Side-chain replacements in a minibinder against a CopY family regulator

The target is a CopY family transcriptional regulator from Actinomycetes.

Target sequence: MRIRGFGELEAVIMDRVWSRRSQTPVTVRDICEELCAERQIAYTTVMSTMDNLHTKGWLARIRDGKAYRYWPTLTREQHSARLMCEALDGGGQAEVVLGYFLEQIGPDRSARLRTVLSRRGRSKQSKGPRASDDTAGAESLG

Starting binder sequence: GISLEGFEKVAIKGAEYFTAVYARLVNDTEVRLVFENKEGIKFAAYYNAEDPSLMLKPTKHPELIDAYVYDEMKEIAKQVLAEMVKEANQ

Folding the sequences together gives this model.
């Protein structure tokens, strides 16, 4: 469960927050009660960690009486996409890295990814030019 | 008990809950703190300005740390770090 940029407890907390089906904001008490089911952890440790996640921009919050209520600023998928972009930026030539990525995820996921890229290509084209990709065939990638 | 060895009492502004703060500068971005309320109860914490966080140590009195008290701790920690670094650079 370790996510780049998160300490161990930070990652556990973000996983709990992202795993909630409701978008109802959570309190430190809510998270602490979930974690105390299997570990001894101080309330102030959870409080400090959630404040830190807010300061880092991973949680938003609002004060409600004597407690803060928190919710994630990004979905789990949006966060994962950011990490992928960071890896591409730092991992050498992006085209080469993506080639290995396609090999490593296997043919089933590669096929689904190609479908996703085709849909986004059509969506970008229908919305007008955001980034031109003027090859000999419009949207020929895919 | 919380030890104050190596800590110095620092001046603070705007405190409503805490009556005394003790601090030990670690470096230009990090400070250790002990907050004391009017009943003499102490809370230990660590503040890092680069990875902006206030980390509270476990306490026997977690019920005393609501959002208002925690926000006061954090604002005091920022103030104290800034003043101690300024003094260290004189």
């Amino acid at each position: 469960m370790r996510i780049r940029g998160f300490g161990e407890l930070e990652a556990v907390i973000m996983d709990r927050v992202w795993s909630r089906r409701s978008q109802t904001p959570v309190t430190v008490r809510d998270i602490c009660e979930e974690l105390c089911a299997e570990r001894q952890i101080a309330y102030t440790t959870v409080m400090s960690t959630m404040d830190n996640l807010h300061t880092k921009g991973w949680l938003a919050r609002i004060r409600d009486g004597k407690a803060y209520r928190y919710w994630p600023t990004l979905t789990r998928e949006q966060h994962s996409a950011r990490l992928m972009c960071e890896a591409l930026d730092g991992g050498g030539q992006a085209e080469v890295v993506l080639g290995y990525f396609l090999e490593q995820i296997g043919p089933d996921r590669s096929a689904r990814l190609r479908t996703v890229l085709s849909r986004r290509g059509r969506s970008k084209q229908s919305k007008g030019p955001r980034a031109s990709d003027d090859t000999a065939g419009a949207e020929s990638l895919g | 008990g919380i030890s104050l060895e190596g800590f110095e009492k620092v001046a603070i502004k705007g405190a409503e809950y805490f009556t005394a703060v003790y601090a030990r500068l670690v470096n230009d971005t990090e400070v250790r703190l002990v907050f004391e309320n009017k009943e003499g109860i102490k809370f230990a914490a660590y503040y890092n300005a680069e990875d902006p966080s206030l980390m509270l140590k476990p306490t026997k009195h977690p019920e005393l740390i609501d959002a208002y008290v925690y926000d006061e701790m954090k604002e005091i920690a920022k103030q104290v770090l800034a003043e101690m670094v300024k003094e260290a650079n004189q």

All structures and outcomes here are computed rather than measured, so real binding may differ.

Should replacing the starting binder's Tyr68 with Asp be avoided? No, it boosts predicted binding. In the binder's helix, tyrosine lies against target Arg63 and Lys66, whereas aspartate forms a salt bridge with Arg63. That pairing probably outweighs the like charges that draw closer elsewhere. This variant becomes the reference, the best design so far, on which replacements are made.

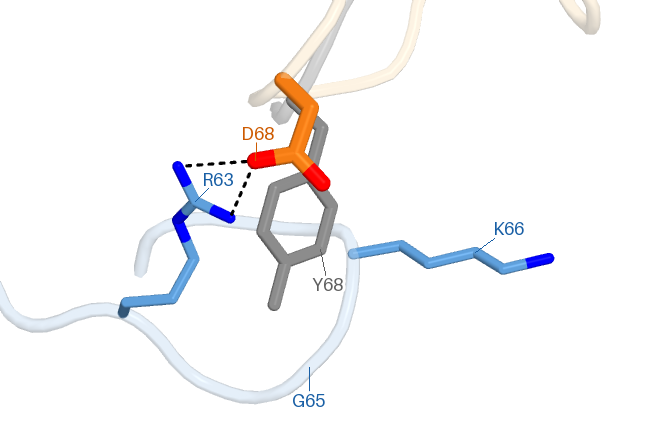
Binder Tyr68 to Asp near target Arg63, Gly65 and Lys66, with the old side chain gray, the new one orange and target residues blue. Only one of the repeated predictions is pictured each time, with dashes for its possible hydrogen bonds; a bond that most other predictions lack is treated as absent in the text.

Does the Asn27 to Ser variant bind more tightly or more loosely than the reference? Far more loosely, in the prediction. Neither residue at this position in the binder's first strand keeps contact with the target, so the contacts do not explain the loss.

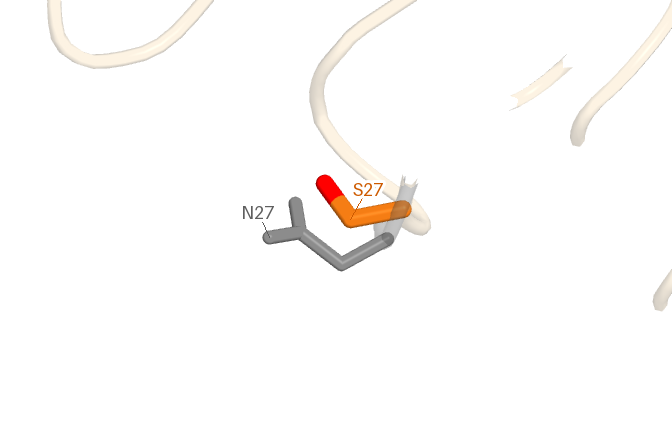
Binder Asn27 to Ser, with no target residue near enough to draw.

How would binder Leu56 to Asn change the interaction? It is expected to weaken it greatly. Leucine, in the fourth strand, rests against target Thr44 and makes a backbone hydrogen bond to Ser48. With asparagine, the binder cannot be placed reliably, suggesting that a polar side chain cannot supply the same packing.

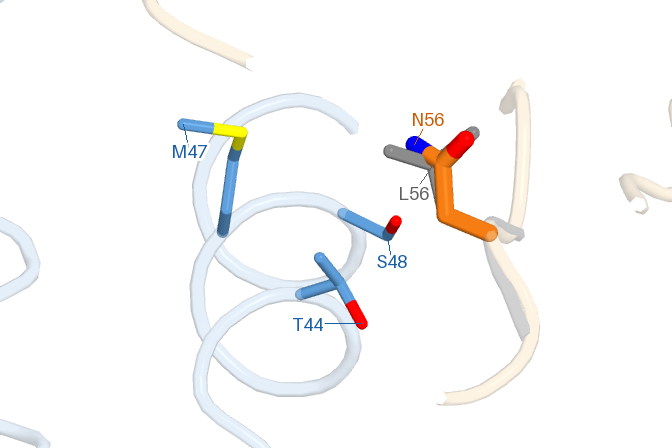
Binder Leu56 to Asn, overlaid on the reference pose, near target Thr44, Met47 and Ser48.

If the reference acquired Lys74 to Arg, which way would binding move? Sharply downward, the model predicts. This helix lysine forms a salt bridge with target Asp51 and a hydrogen bond with target Thr55. Arginine keeps the charge but yields no dependable complex, perhaps because its broader tip fits poorly between those partners.

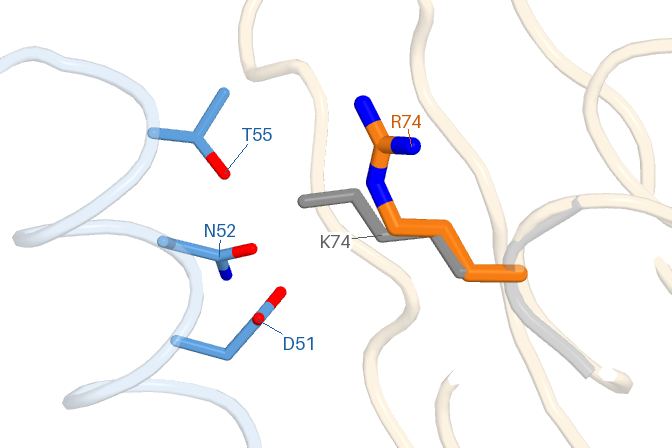
Binder Lys74 to Arg, overlaid on the reference pose, near target Asp51, Asn52 and Thr55.

Does binder Met55 to Gln reduce binding? No, predicted binding holds. Methionine in the fourth strand sits against target Ser48, which glutamine only grazes, so close packing here seems dispensable. The reference keeps methionine.

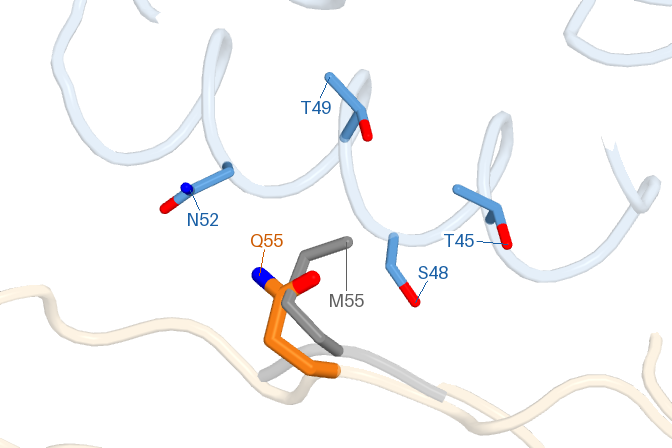
Binder Met55 to Gln near target Thr45, Ser48, Thr49 and Asn52.

Should binder Asp71 to Leu be avoided? Yes, modelled binding drops steeply. The helix aspartate forms a salt bridge with target Arg63 and a hydrogen bond with target Tyr68. Leucine can make neither, and the binder's placement becomes uncertain. Those bonds apparently matter more than relief from the nearby negative charge of target Asp51.

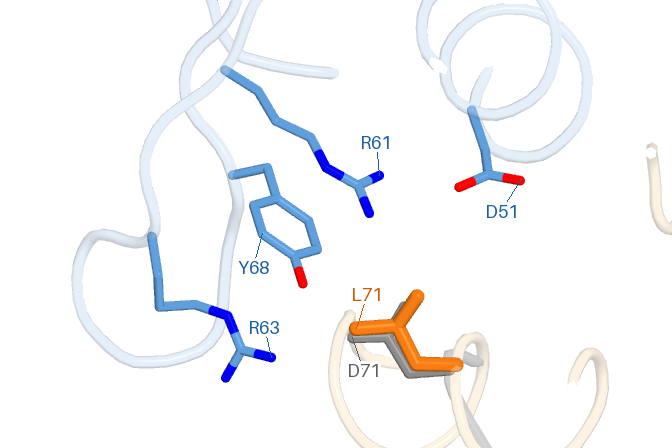
Binder Asp71 to Leu, overlaid on the reference pose, near target Asp51, Arg61, Arg63 and Tyr68.

Is the Leu54 to His variant a tighter or looser binder than the reference? It is predicted to be much looser. Leucine in the fourth strand makes a backbone hydrogen bond to target Asn52, while histidine merely brushes target Leu9, Thr45, Ser48 and Thr49. Binder Pro52 and Ser53 gain contacts and Met55 loses its packing, suggesting that the strand settles into a less favorable position.

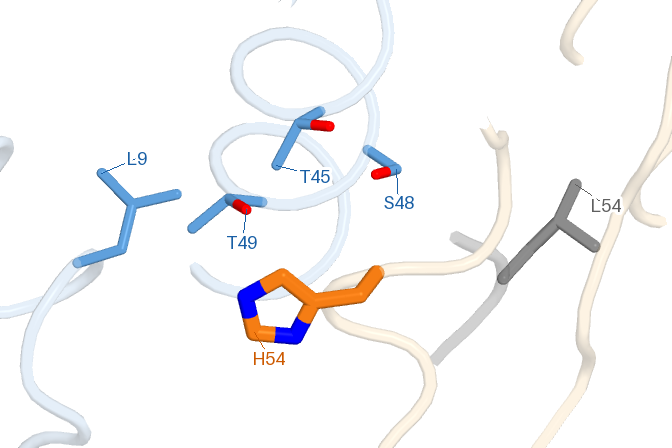
Binder Leu54 to His, with the old binder overlaid on the new pose, near target Leu9, Thr45, Ser48 and Thr49.

What would binder Pro58 to Val do to the interaction? It would weaken it greatly, according to the model. The loop proline rests on target Ala42, whereas valine just skims Thr44. Binder Lys57 also loses its backbone hydrogen bond to target Thr44, and binder Pro62 leaves target Tyr43. Proline's rigid ring may hold this whole loop in shape.

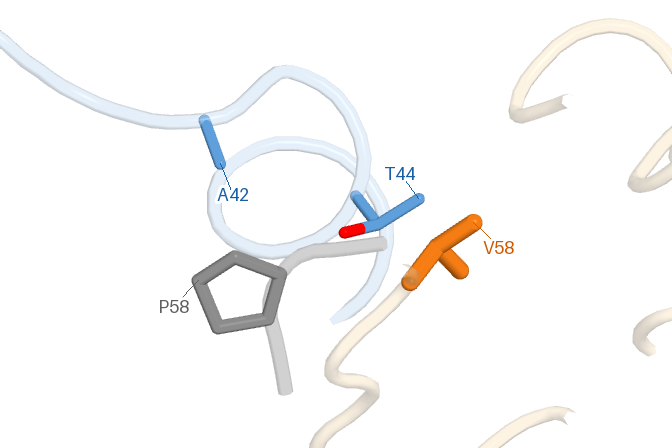
Binder Pro58 to Val near target Ala42 and Thr44.

Suppose the reference takes on Pro52 to Met: where does binding go? Upward, in the prediction. Proline in the fourth strand lies against target Thr55, which methionine touches only lightly, so direct contact does not explain the gain. Binder Asp51 no longer sits close to target Glu10, which may ease repulsion. Met52 joins Asp68 in the reference.

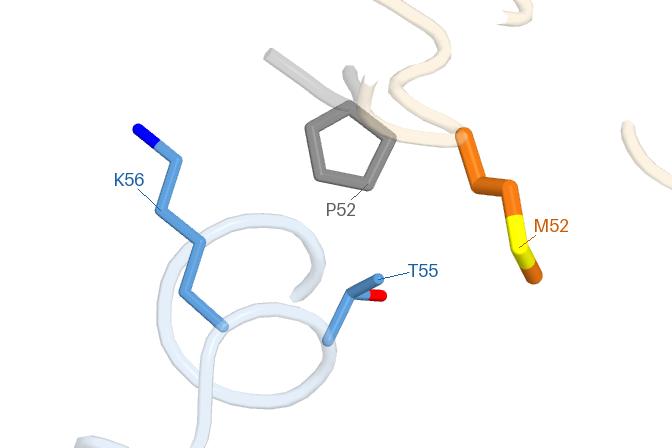
Binder Pro52 to Met near target Thr55 and Lys56.

Does binder Ala67 to Asp reduce binding? Yes, computed binding falls. This helix alanine nestles against target Arg63, Ala67 and Tyr68, and its backbone hydrogen-bonds to that of target Lys66. Aspartate gains a bond to the backbone of target Tyr68 but loses the Arg63 and Lys66 contacts, and binder Asp66 also leaves Lys66. The larger side chain probably disturbs a close fit.

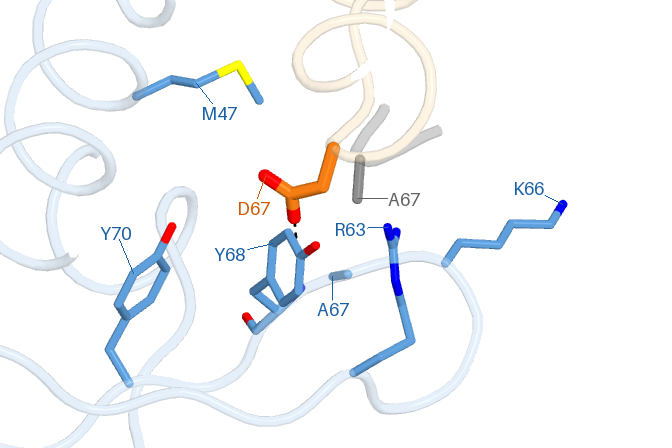
Binder Ala67 to Asp near target Met47, Arg63, Lys66, Ala67, Tyr68 and Tyr70.

Should binder Asp66 to Glu be avoided? Yes, predicted binding drops. Both residues at this loop position lie against target Lys66, and the longer glutamate adds a salt bridge to it. The contacts leave the decline unexplained, and show that an extra charge pair need not help.

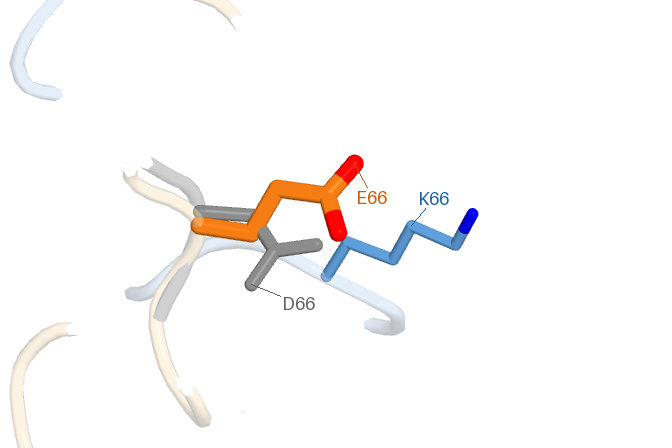
Binder Asp66 to Glu beside target Lys66.

With Met52 now present, does binder Leu56 to Asn tighten or loosen binding? It again loosens it greatly in the model. Leucine's contacts with target Thr44 and Ser48 give way to an uncertain arrangement, so Met52 does not appear to lessen the reliance on this strand residue.

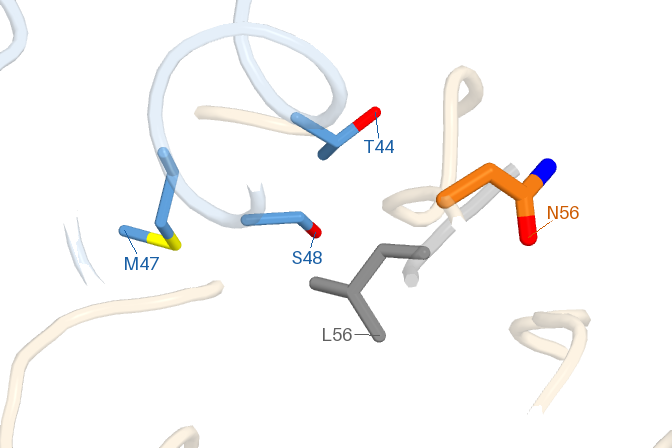
Binder Leu56 to Asn, overlaid on the reference pose, beside target Thr44, Met47 and Ser48.

How would binder Ile65 to Lys change the interaction? A large weakening is predicted. The loop isoleucine makes a hydrophobic contact with target Met47, and lysine leaves no trustworthy bound structure. Placing a charge against that nonpolar side chain is probably costly.

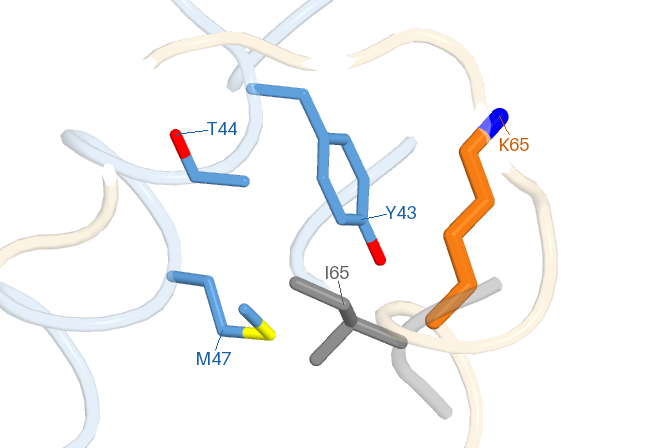
Binder Ile65 to Lys near target Tyr43, Thr44 and Met47.

If the reference acquired Ala67 to Gln, which direction would binding take? Far downward, by the model's estimate. Alanine fits against target Arg63, Ala67 and Tyr68 and bonds to the target backbone at Lys66, whereas glutamine gives no reliable placement. Since both charged aspartate and neutral glutamine fare worse, size is the likely problem.

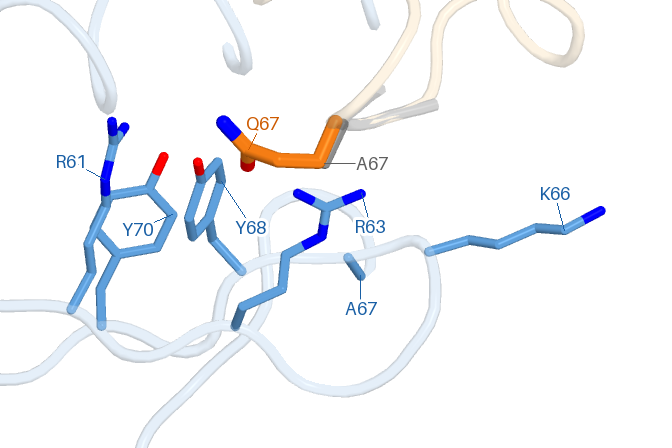
Binder Ala67 to Gln, overlaid on the reference pose, near target Arg61, Arg63, Lys66, Ala67, Tyr68 and Tyr70.

Does binder Leu54 to Phe reduce binding? No, it increases predicted binding. In the current reference, leucine only grazes target Ser48 and Asn52. Phenylalanine makes a backbone hydrogen bond to Asn52, and binder Leu56 gains one to target Thr44. The nonpolar ring may seat the strand better, as the more polar histidine did not. Phe54 is carried forward.

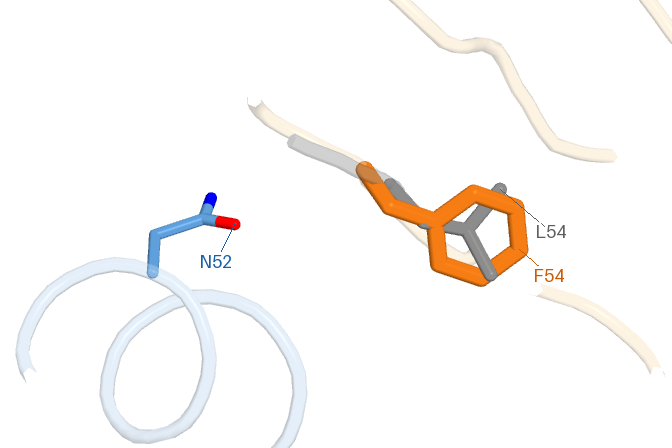
Binder Leu54 to Phe beside target Asn52.

Should binder Lys57 to Gln be avoided? Not necessarily; it is predicted to be neutral. This loop position hydrogen-bonds to target Thr44 through its backbone with either residue, which probably explains the tolerance. The reference keeps lysine.

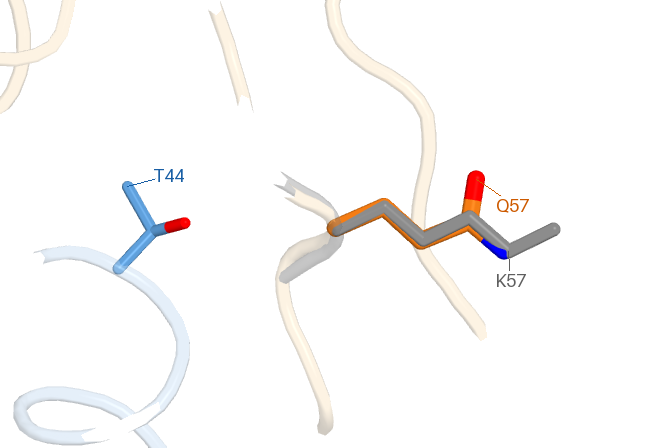
Binder Lys57 to Gln beside target Thr44.

Does the Leu81 to His variant bind more tightly or more loosely than the reference? Neither; it is expected to bind about as well. This position in the binder's helix has no lasting target contact with either side chain, and leucine stays.

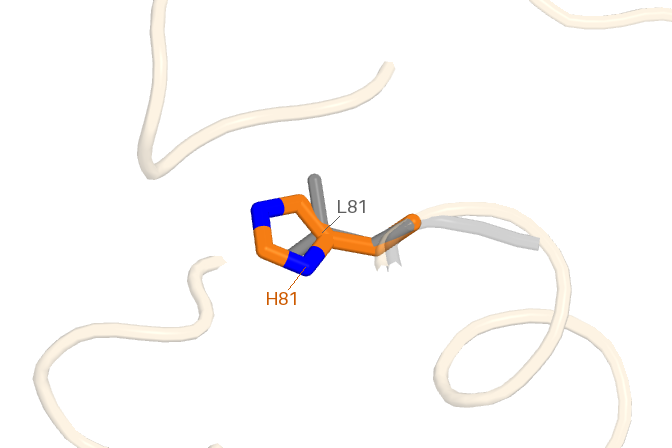
Binder Leu81 to His, with no target residue near enough to draw.

How would binder Leu56 to Phe affect the interaction? It would greatly weaken the modelled binding. Phenylalanine still lies against target Thr44, but leucine's backbone hydrogen bonds to Thr44 and Ser48 disappear, as does the one from binder Lys57. The bulky ring probably props the strand away from the target, so being hydrophobic seems not to be enough here.

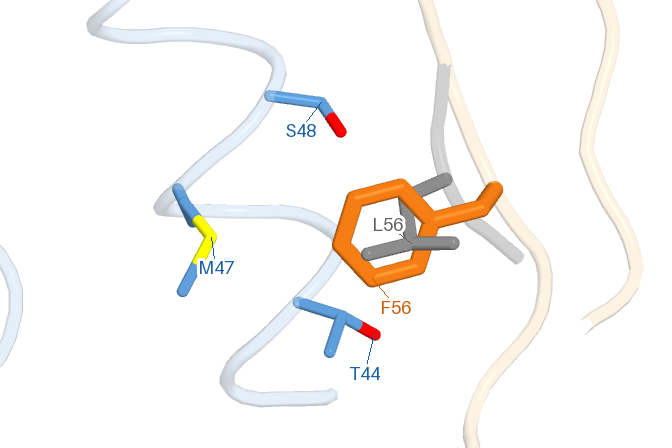
Binder Leu56 to Phe near target Thr44, Met47 and Ser48.

The best design overall combines Tyr68 to Asp, Pro52 to Met and Leu54 to Phe. It ranks far above the start in the predictions, and its interface is modelled with confidence.

Final binder sequence: GISLEGFEKVAIKGAEYFTAVYARLVNDTEVRLVFENKEGIKFAAYYNAEDMSFMLKPTKHPELIDADVYDEMKEIAKQVLAEMVKEANQ

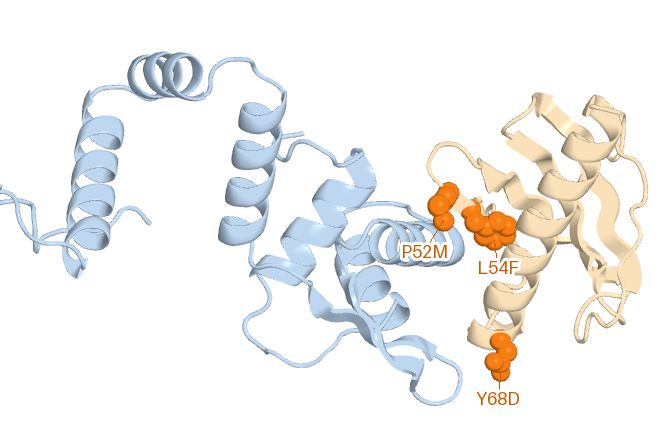
The whole final complex, with the target pale blue, the binder pale orange and side chains that differ from the start as orange spheres.

What does this target want from a binder? The predictions favor a strand and loop whose backbone hydrogen-bonds to the target helix at Thr44, Ser48 and Asn52. In the binder, that goes with aromatic Phe54, medium-sized nonpolar Leu56 and rigid Pro58, along with Met52, which rests on target Thr55 in the final complex. Binder Ile65 and Tyr70 cover target Met47, although Tyr70 is never varied.

Along the binder's helix, the predictions favor a small Ala67, acidic Asp68 facing target Arg63, Asp71 bonding to target Tyr68, and Lys74 reaching target Asp51 and Thr55. Binder positions 55, 57 and 81 tolerate the replacements tried. The predictions disfavor polar side chains at binder positions 54, 56 and 65, extra bulk at 56 and 67, a nonpolar residue at 71 and loss of the proline at 58. Even the mild-looking Lys74 to Arg, Asp66 to Glu and Asn27 to Ser are predicted to cost binding.